# Substitutions in a nanobody against 6-carboxy-5,6,7,8-tetrahydropterin synthase

An arginine, set among aromatic rings and glutamates, lay on a helix of the target, bacterial 6-carboxy-5,6,7,8-tetrahydropterin synthase. Arginine has two chemical characters, with a hydrocarbon stem and a flat, positively charged tip.

The target sequence was: MLLRKEFTFDAAHNLVEYHGKCERLHGHTYKLAVTLKGIPDKEGMIIDFCEVSSLVREKVVSKLDHAYLNDIVPQPTAEYIARWVWEQVEEPLRRPNCTLWSVEVWETATSCAVLTAEDFDRA

The binder, a nanobody (VHH) of 116 residues, began as: QLQLVESGGGLVQAGGSMRLSCAASGSFSLNYMGWHRQAPGKQRELVAAIGIFSTKYDDSVKGRFTISRDNTKNTVYLQMNSLKVEDTAVYYCARILLSTGRAAYWGQGTQVTVSS

Here is the predicted structure of the unmutated complex.
């Protein structure tokens, strides 16, 4: 069974279209989705949504919201933001009955990067 | 096929330093790798892990050990400083699987012996 929790944050980064330099900041409202795969425990829960929200806000959103992403993620593409998010939350979210399944980062309403554990292990 | 070969182990006096190397064969990324150790009579335990953006260390080695990666040489390193007798173990490198957080594709290991 999959559980999915969504988050938003506002952040900025430099464009690299001018020979690896950006002459102005570009801001976005990002959507982040964290998906866990698991089996319900004896209480019928994979994990508490409040716990997921607290961990992701502490480890990710509090650091990225209103931030200059180039200082946090050296290549702040949607793909590398997703990889950075994965590295922050995988262990804190791991339980005997559930593991992190995917991280999605939406830079626009129609464009996202989706990172799954299978994609990472293949590379 | 991923294959990992550890080297650089040996005998060292307490307080000394040693650098372990893990050479990977094949065309694959070193994006999520770990060093583990197994002392006599104990289970294999994670010592250090390296991802794209971060590193993690067991509390017993923080400030003394440093994991690093050189993608041009396809090699992961463990720099061990201020070595203690309790650091005596066989050291293994492995790929860490993101789906489970578990290690896979173990090398053969390299012995580190710290004498007082």
């Amino acid at each position: 069974m999959l559980l999915r929790k969504e988050f938003t944050f506002d952040a900025a980064h430099n464009l690299v279209e001018y020979h690896g330099k950006c002459e102005r900041l570009h801001g976005h409202t990002y959507k982040l989705a964290v998906t866990l795969k698991g089996i319900p425990d004896k209480e019928g829960m994979i994990i508490d949504f409040c716990e997921v929200s607290s961990l992701v806000r502490e480890k990710v959103v509090s650091k990225l919201d209103h931030a200059y992403l180039n200082d946090i993620v050296p290549q702040p593409t949607a793909e590398y933001i997703a990889r950075w998010v994965w590295e922050q939350v995988e262990e804190p979210l791991r339980r005997p009955n559930c593991t992190l399944w995917s991280v999605e980062v939406w830079e626009t309403a129609t464009s996202c990067a989706v990172l799954t554990a299978e994609d990472f292990d293949r590379a | 096929q991923l294959q990992l070969v550890e080297s650089g182990g040996g005998l060292v006096q307490a307080g000394g330093s040693m650098r372990l190397s893990c050479a990977a064969s094949g065309s694959f990324s070193l994006n999520y790798m770990g060093w583990h150790r197994q002392a006599p009579g104990k289970q294999r335990e994670l010592v250090a892990a390296i991802g794209i953006f971060s590193t993690k260390y067991d509390d017993s080695v923080k400030g003394r050990f440093t994991i690093s990666r050189d993608n041009t040489k396809n090699t992961v390193y463990l720099q061990m400083n201020s070595l203690k007798v309790e650091d005596t173990a066989v050291y293994y490198c492995a790929r860490i699987l993101l789906s489970t957080g578990r290690a896979a594709y173990w090398g053969q290991g390299t012995q580190v012996t710290v004498s007082s």

Every structure and binding effect described here was predicted by computation rather than measured. A script chose each substitution and applied it to the incumbent, the best design up to that point. Residues are numbered sequentially along each chain, not by an antibody scheme, and CDR1, CDR2 and CDR3 are the binder's variable loops.

## S54H

Carrying S54H, the binder was predicted to bind worse than the starting design. A small hydroxyl side chain in CDR2 became a bulkier imidazole ring. Neither design could be placed reliably on the target, so no particular contact could be blamed.

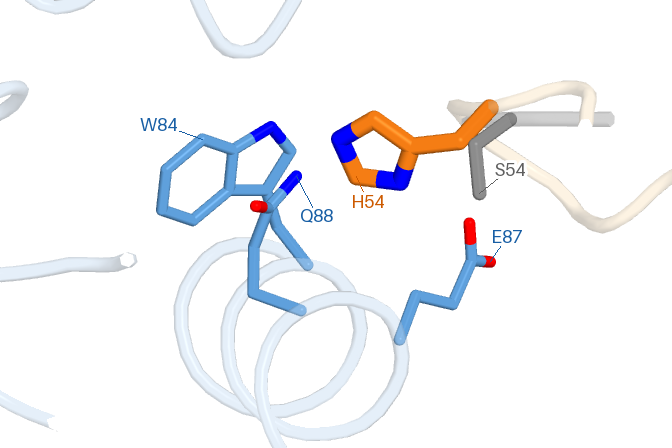
S54H is shown with the old side chain in gray, the new one in orange, and target residues W84, E87 and Q88 in blue. Each close-up shows one of several predicted models, with close polar atoms joined by dashes; the text goes by what most predictions agree on, which may be fewer bonds.

## F53K

Given F53K, the model expected diminished binding. An aromatic ring in CDR2 gave way to a flexible, positively charged chain. Useful hydrophobic surface may have been lost, but without a dependable pose this remained conjecture.

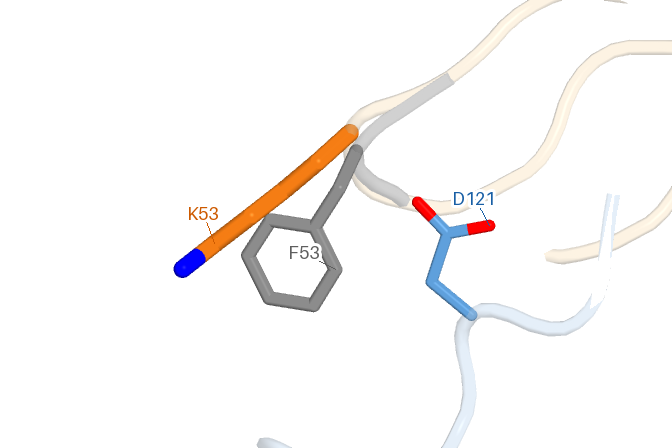
F53K is shown with target D121, the old binder overlaid on the new pose.

## I52R

Introduced into the binder, I52R compromised the predicted affinity. It replaced a branched hydrocarbon in CDR2 with a long cationic side chain, which is costly to bury without a partner. The binder's placement stayed uncertain, and the substitution was dropped.

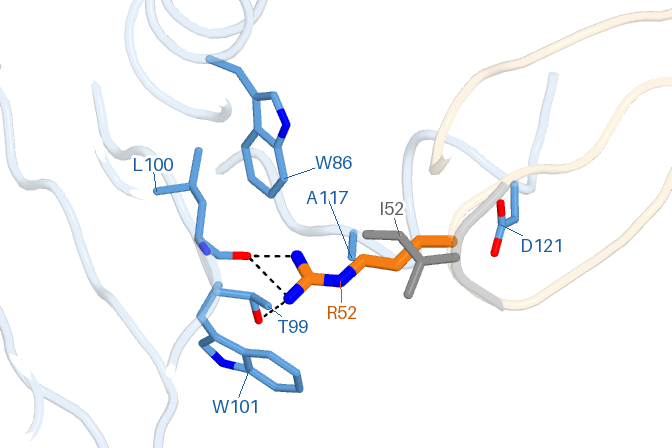
I52R is shown with target W86, T99, L100, W101, A117 and D121, the old binder overlaid on the new pose.

## I52L

With I52L, the binder was predicted to grip the target about as well as before, again without a settled pose. Leucine retains the size and hydrophobicity of isoleucine, so the contrast with arginine suggested that binder position 52 preferred a medium-sized nonpolar residue. The incumbent kept its isoleucine.

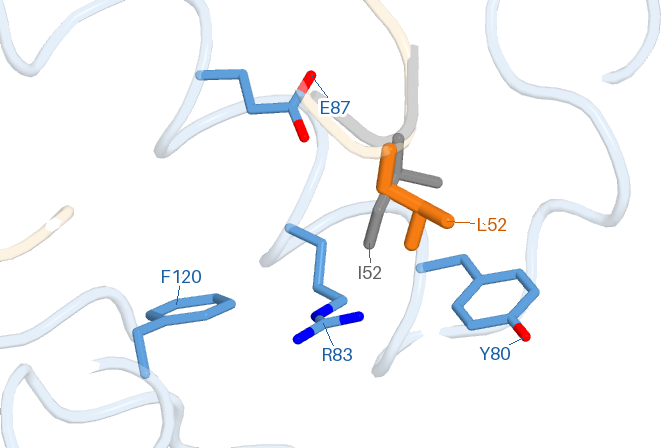
I52L is shown with target Y80, R83, E87 and F120.

## L97Y

Carrying L97Y, the binder was expected to bind like the incumbent. This CDR3 position apparently accepted a larger, aromatic side chain without profiting from it. Neither structure was certain enough to show why, and leucine was retained.

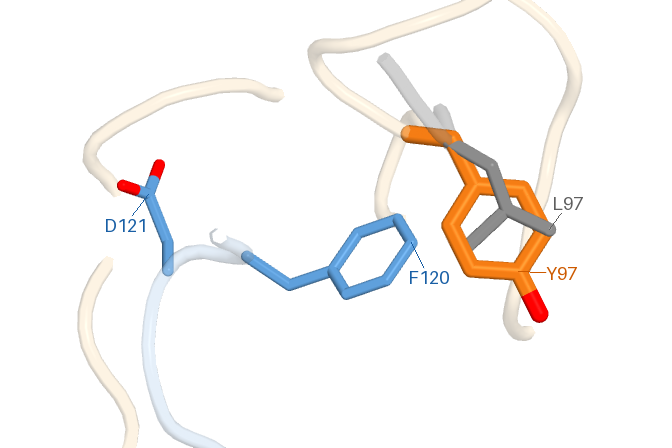
L97Y is shown with target F120 and D121.

## L98E

Given L98E, the model expected weaker binding. The substitution put a negative charge in place of a hydrophobic CDR3 side chain. A carboxylate is a poor substitute wherever nonpolar packing is needed, although the unresolved pose could not confirm that explanation.

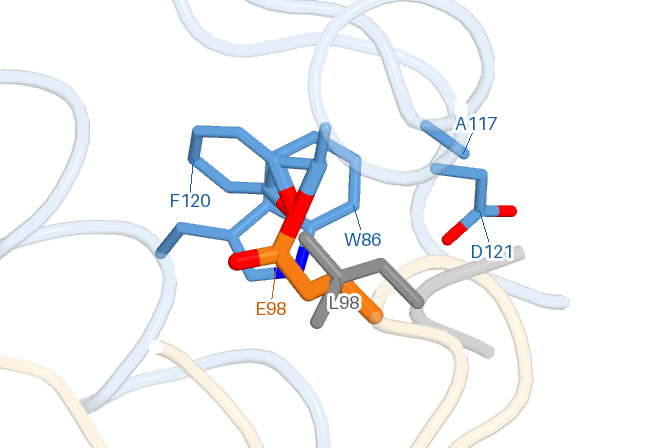
L98E is shown with target W86, A117, F120 and D121.

## K56V

Introduced into CDR2, K56V lowered the computed affinity. Valine removed both the positive charge and the long reach of lysine. With no trustworthy contacts to compare, either loss could have been responsible.

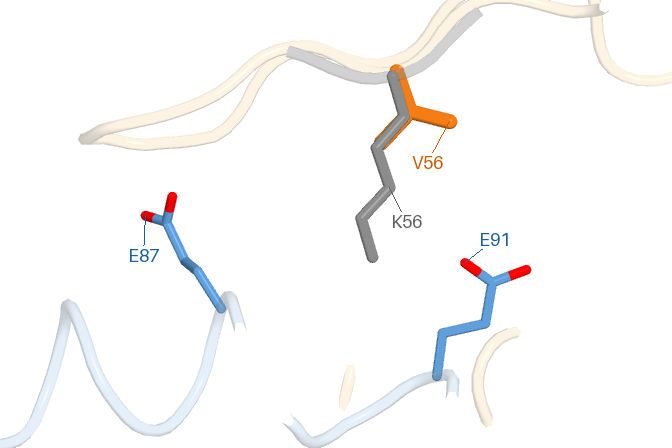
K56V is shown with target E87 and E91.

## F53M

With F53M, the modelled grip on the target was worse, and the pose remained in doubt. Methionine is hydrophobic but has no rigid, flat face. Since lysine had also fared poorly, binder position 53 seemed to favor the ring itself.

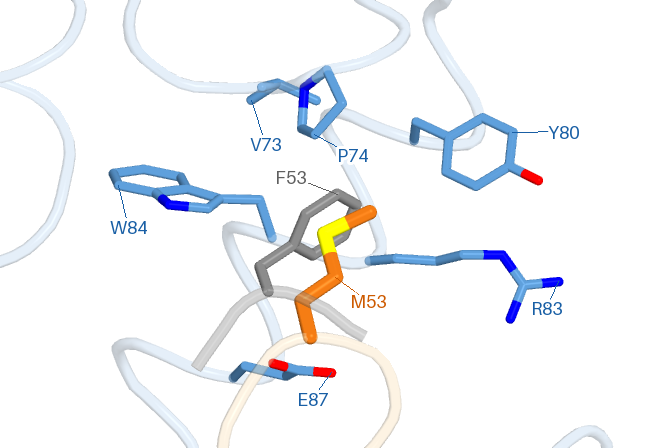
F53M is shown with target V73, P74, Y80, R83, W84 and E87.

## L97E

Carrying L97E, the binder was predicted to bind less well than the incumbent. Tyrosine had been tolerated at this CDR3 position, which pointed to the charge as the likelier problem, though no reliable contacts supported the inference. The starting design remained the incumbent.

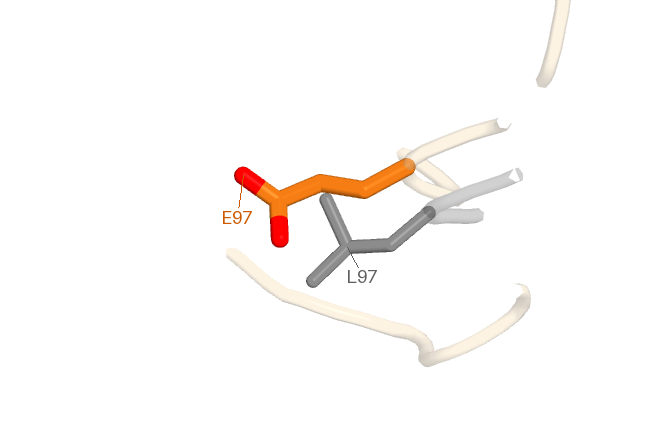
L97E is shown with the old binder overlaid on the new pose.

## L30W

Given L30W, the model expected greatly improved binding, and this variant became the incumbent. With leucine at this CDR1 position, the binder had lacked a well-defined pose. With tryptophan it acquired one, in which binder W30 lay against target E79, Y80, R83 and F120 while its backbone formed a hydrogen bond with R83, the helical arginine.

An indole ring offers a broad surface suited to aromatic neighbors and to the hydrocarbon stems of charged residues. It probably acted as an anchor, spanning a patch that leucine was too small to cover.

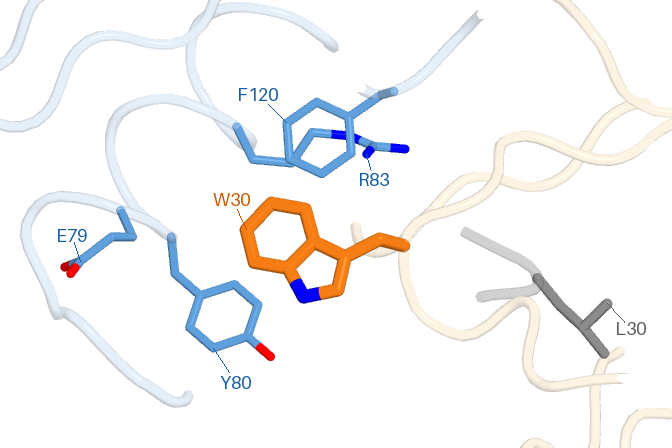
L30W is shown with target E79, Y80, R83 and F120, the old binder overlaid on the new pose.

## G51R

Introduced into the new incumbent, G51R severely compromised the predicted affinity. The CDR2 glycine had only grazed target R83 and E87, whereas arginine packed against E87. Elsewhere, however, binder W30 lost contact with target F120, binder L98 parted from target A117, and binder R95 lost its hydrogen bond to the backbone of target A123.

An arginine beside a glutamate can look attractive, but losses in both other loops suggested that its bulk had shifted the whole binder. Glycine was retained.

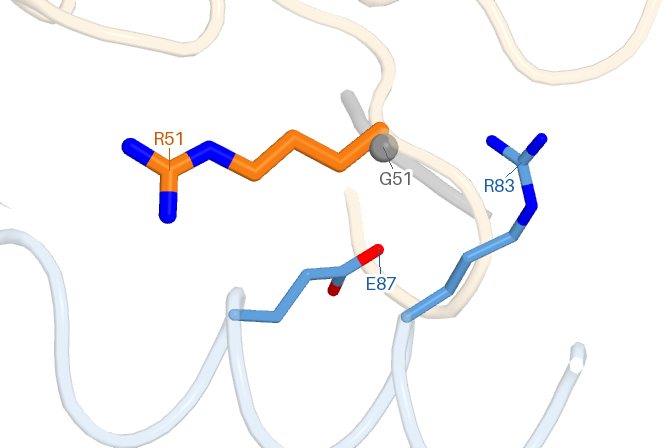
G51R is shown with target R83 and E87.

## T100G

With T100G, the binder was predicted to grip the target better, and the substitution joined L30W in the incumbent. The CDR3 threonine had made only glancing contact with target E90 and R94. Glycine formed backbone hydrogen bonds to both, although a hydrogen bond from binder S99 to target D121 disappeared.

Glycine can approach a surface closely and adopt backbone angles that other residues resist. Removing the side chain plausibly let the main chain reach these polar partners.

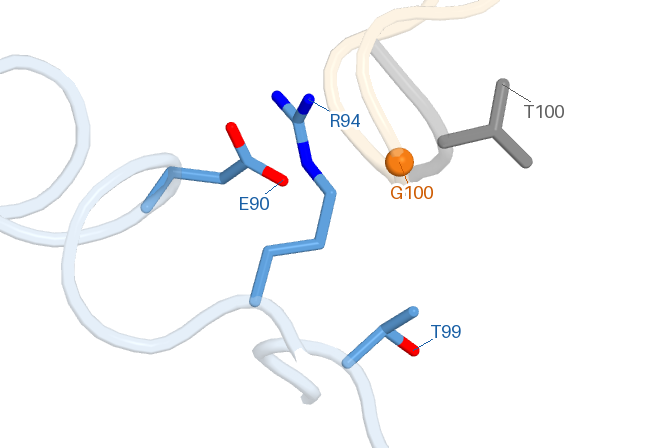
T100G is shown with target E90, R94 and T99.

## Y32S

Carrying Y32S, the binder was computed to bind better than the incumbent, and this substitution was also carried forward. The CDR1 tyrosine had rested against target E87, whereas serine formed a hydrogen bond with target R83.

A compact hydroxyl group may have suited this polar spot better than a large ring. It also gave the binder a further hold on the arginine already engaged by its W30.

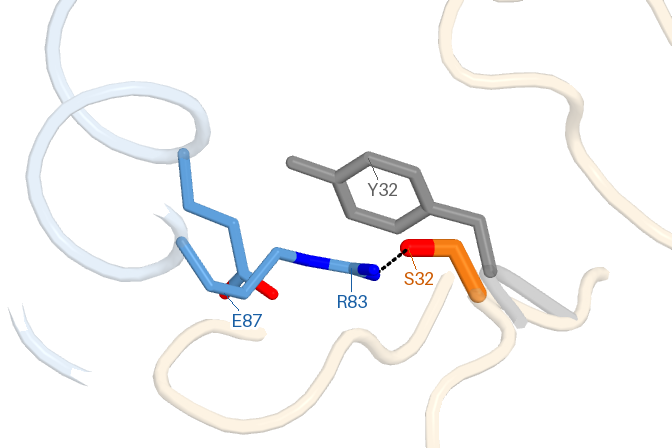
Y32S is shown with target R83 and E87.

## S32D

Given S32D, the model expected sharply diminished binding. The serine that had bonded to target R83 was gone, and the binder could no longer be placed with confidence.

Aspartate might have seemed a natural partner for the arginine, but target E87 was also close, and repulsion between the carboxylates may have outweighed any attraction. Together, tyrosine, serine and aspartate suggested that binder position 32 favored a side chain both small and uncharged. Serine stayed.

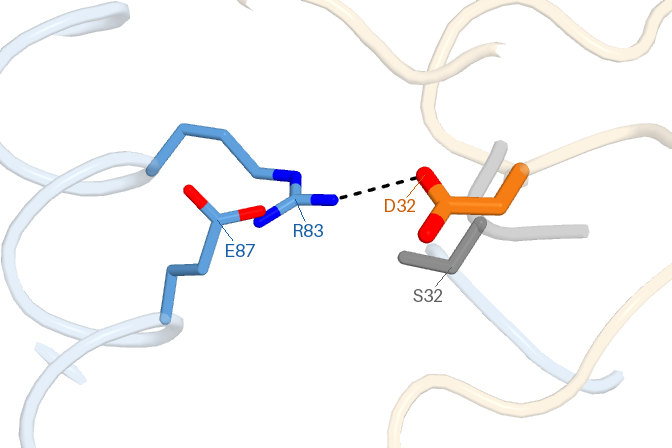
S32D is shown with target R83 and E87.

## G100I

Introduced into CDR3, G100I gave a much lower predicted affinity. Glycine's backbone had bonded to target R94 in the incumbent, but isoleucine made no consistent contact. Binder L98 lost target L115 and picked up R83, binder S99 regained its hydrogen bond to target D121, and binder R95 lost its bond to the backbone of target A123.

These changes implied a rearranged loop. Threonine and isoleucine both branch next to the backbone, and both fared worse than glycine, consistent with a need for flexibility or close approach. Glycine was kept.

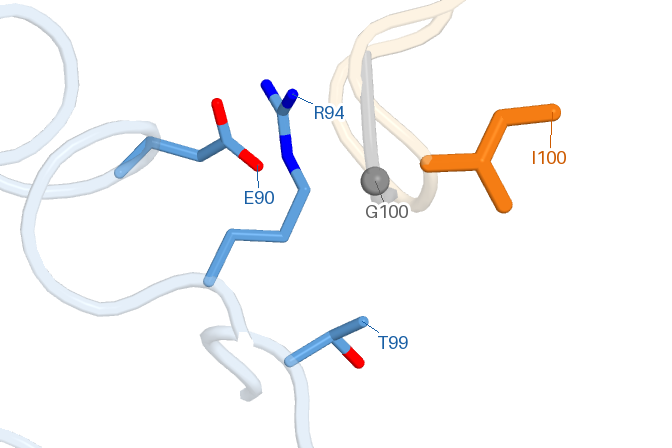
G100I is shown with target E90, R94 and T99.

## L98V

With L98V, the predicted grip on the target was far worse. The CDR3 leucine had nestled among target W86, L115, A117 and F120, with a backbone hydrogen bond to D121. Valine preserved most of this and even added a backbone bond to target W86, but it no longer reached L115.

Valine is one carbon shorter and probably left the hydrophobic pocket underfilled, although the contacts only partly explained so large a loss. Taken with the glutamate variant, this suggested that both nonpolar character and reach mattered. Leucine remained.

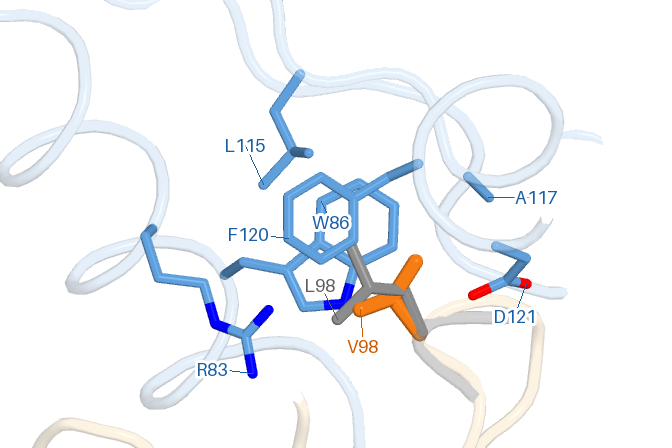
L98V is shown with target R83, W86, L115, A117, F120 and D121.

## W30I

Carrying W30I, the binder was predicted to bind far worse than the incumbent. Tryptophan had covered target E79, Y80, R83 and F120, whereas isoleucine found no stable contact. The losses extended to all three loops: binder S32 lost its hydrogen bond to target R83, binder I52 left target Y80, and binder R95 released the backbone of target A123.

Both leucine and isoleucine thus fell well short at binder position 30. Hydrophobicity alone appeared insufficient, and the broad indole probably held neighboring contacts in register.

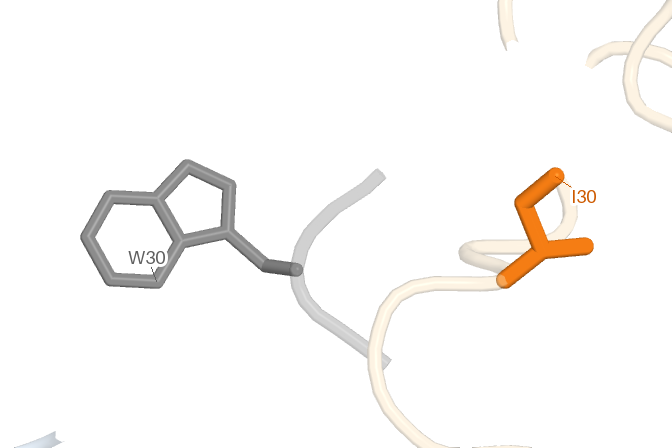
W30I is shown with the old binder overlaid on the new pose.

## L30W, Y32S and T100G together

The best design overall carried L30W, Y32S and T100G. It was predicted to bind far better than the starting design, through a confidently modelled interface.

Its sequence was: QLQLVESGGGLVQAGGSMRLSCAASGSFSWNSMGWHRQAPGKQRELVAAIGIFSTKYDDSVKGRFTISRDNTKNTVYLQMNSLKVEDTAVYYCARILLSGGRAAYWGQGTQVTVSS

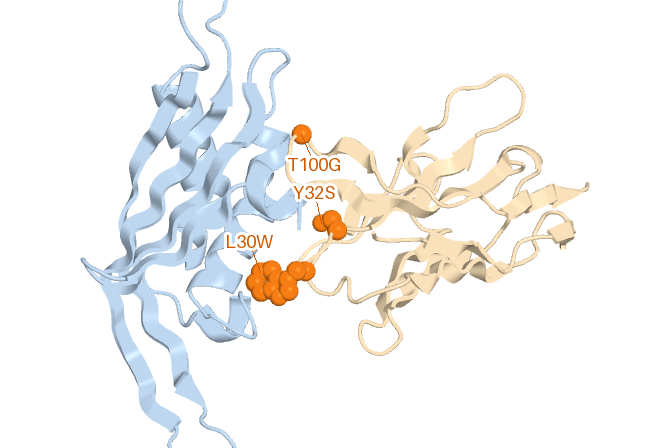
The whole final complex is shown with the target in pale blue, the binder in pale orange, and the side chains that differ from the start as orange spheres.

## What the predictions favored for this target

In CDR1, the predictions favored tryptophan at binder position 30, covering target E79, Y80, R83 and F120. Beside it, they favored a small, neutral hydrogen-bonding residue at position 32 to engage target R83.

In CDR2, they favored glycine at 51, isoleucine or leucine at 52, and phenylalanine at 53. In the final model, binder I52 lay against target Y80 and R83, while binder F53 contacted target V73, P74, Y80, R83, W84 and E87. The backbone of binder residues 52 to 54 and the S54 hydroxyl all bonded to target E87, and binder K56 formed a salt bridge with target E91. These contacts offered plausible reasons for the early CDR2 losses, though those variants had no reliable poses.

In CDR3, they favored leucine at 98, long enough to reach target L115, and glycine at 100, whose backbone bonded to target R94. Binder R95 bonded to the backbone of target F120 and A123, and the backbone of binder L98 and S99 held target D121. Position 97 had tolerated tyrosine in the starting design.

The predictions argued against charge at binder positions 52, 53, 97 and 98, at least for the residues tried, and against aspartate at 32, added bulk at 51, 54 or 100, and valine in place of lysine at 56. They also disfavored smaller or ringless hydrophobic substitutes at 30, 53 and 98. Overall, they favored well-fitted hydrophobic anchors, with small residues nearby that let the loops reach the target's charged side chains.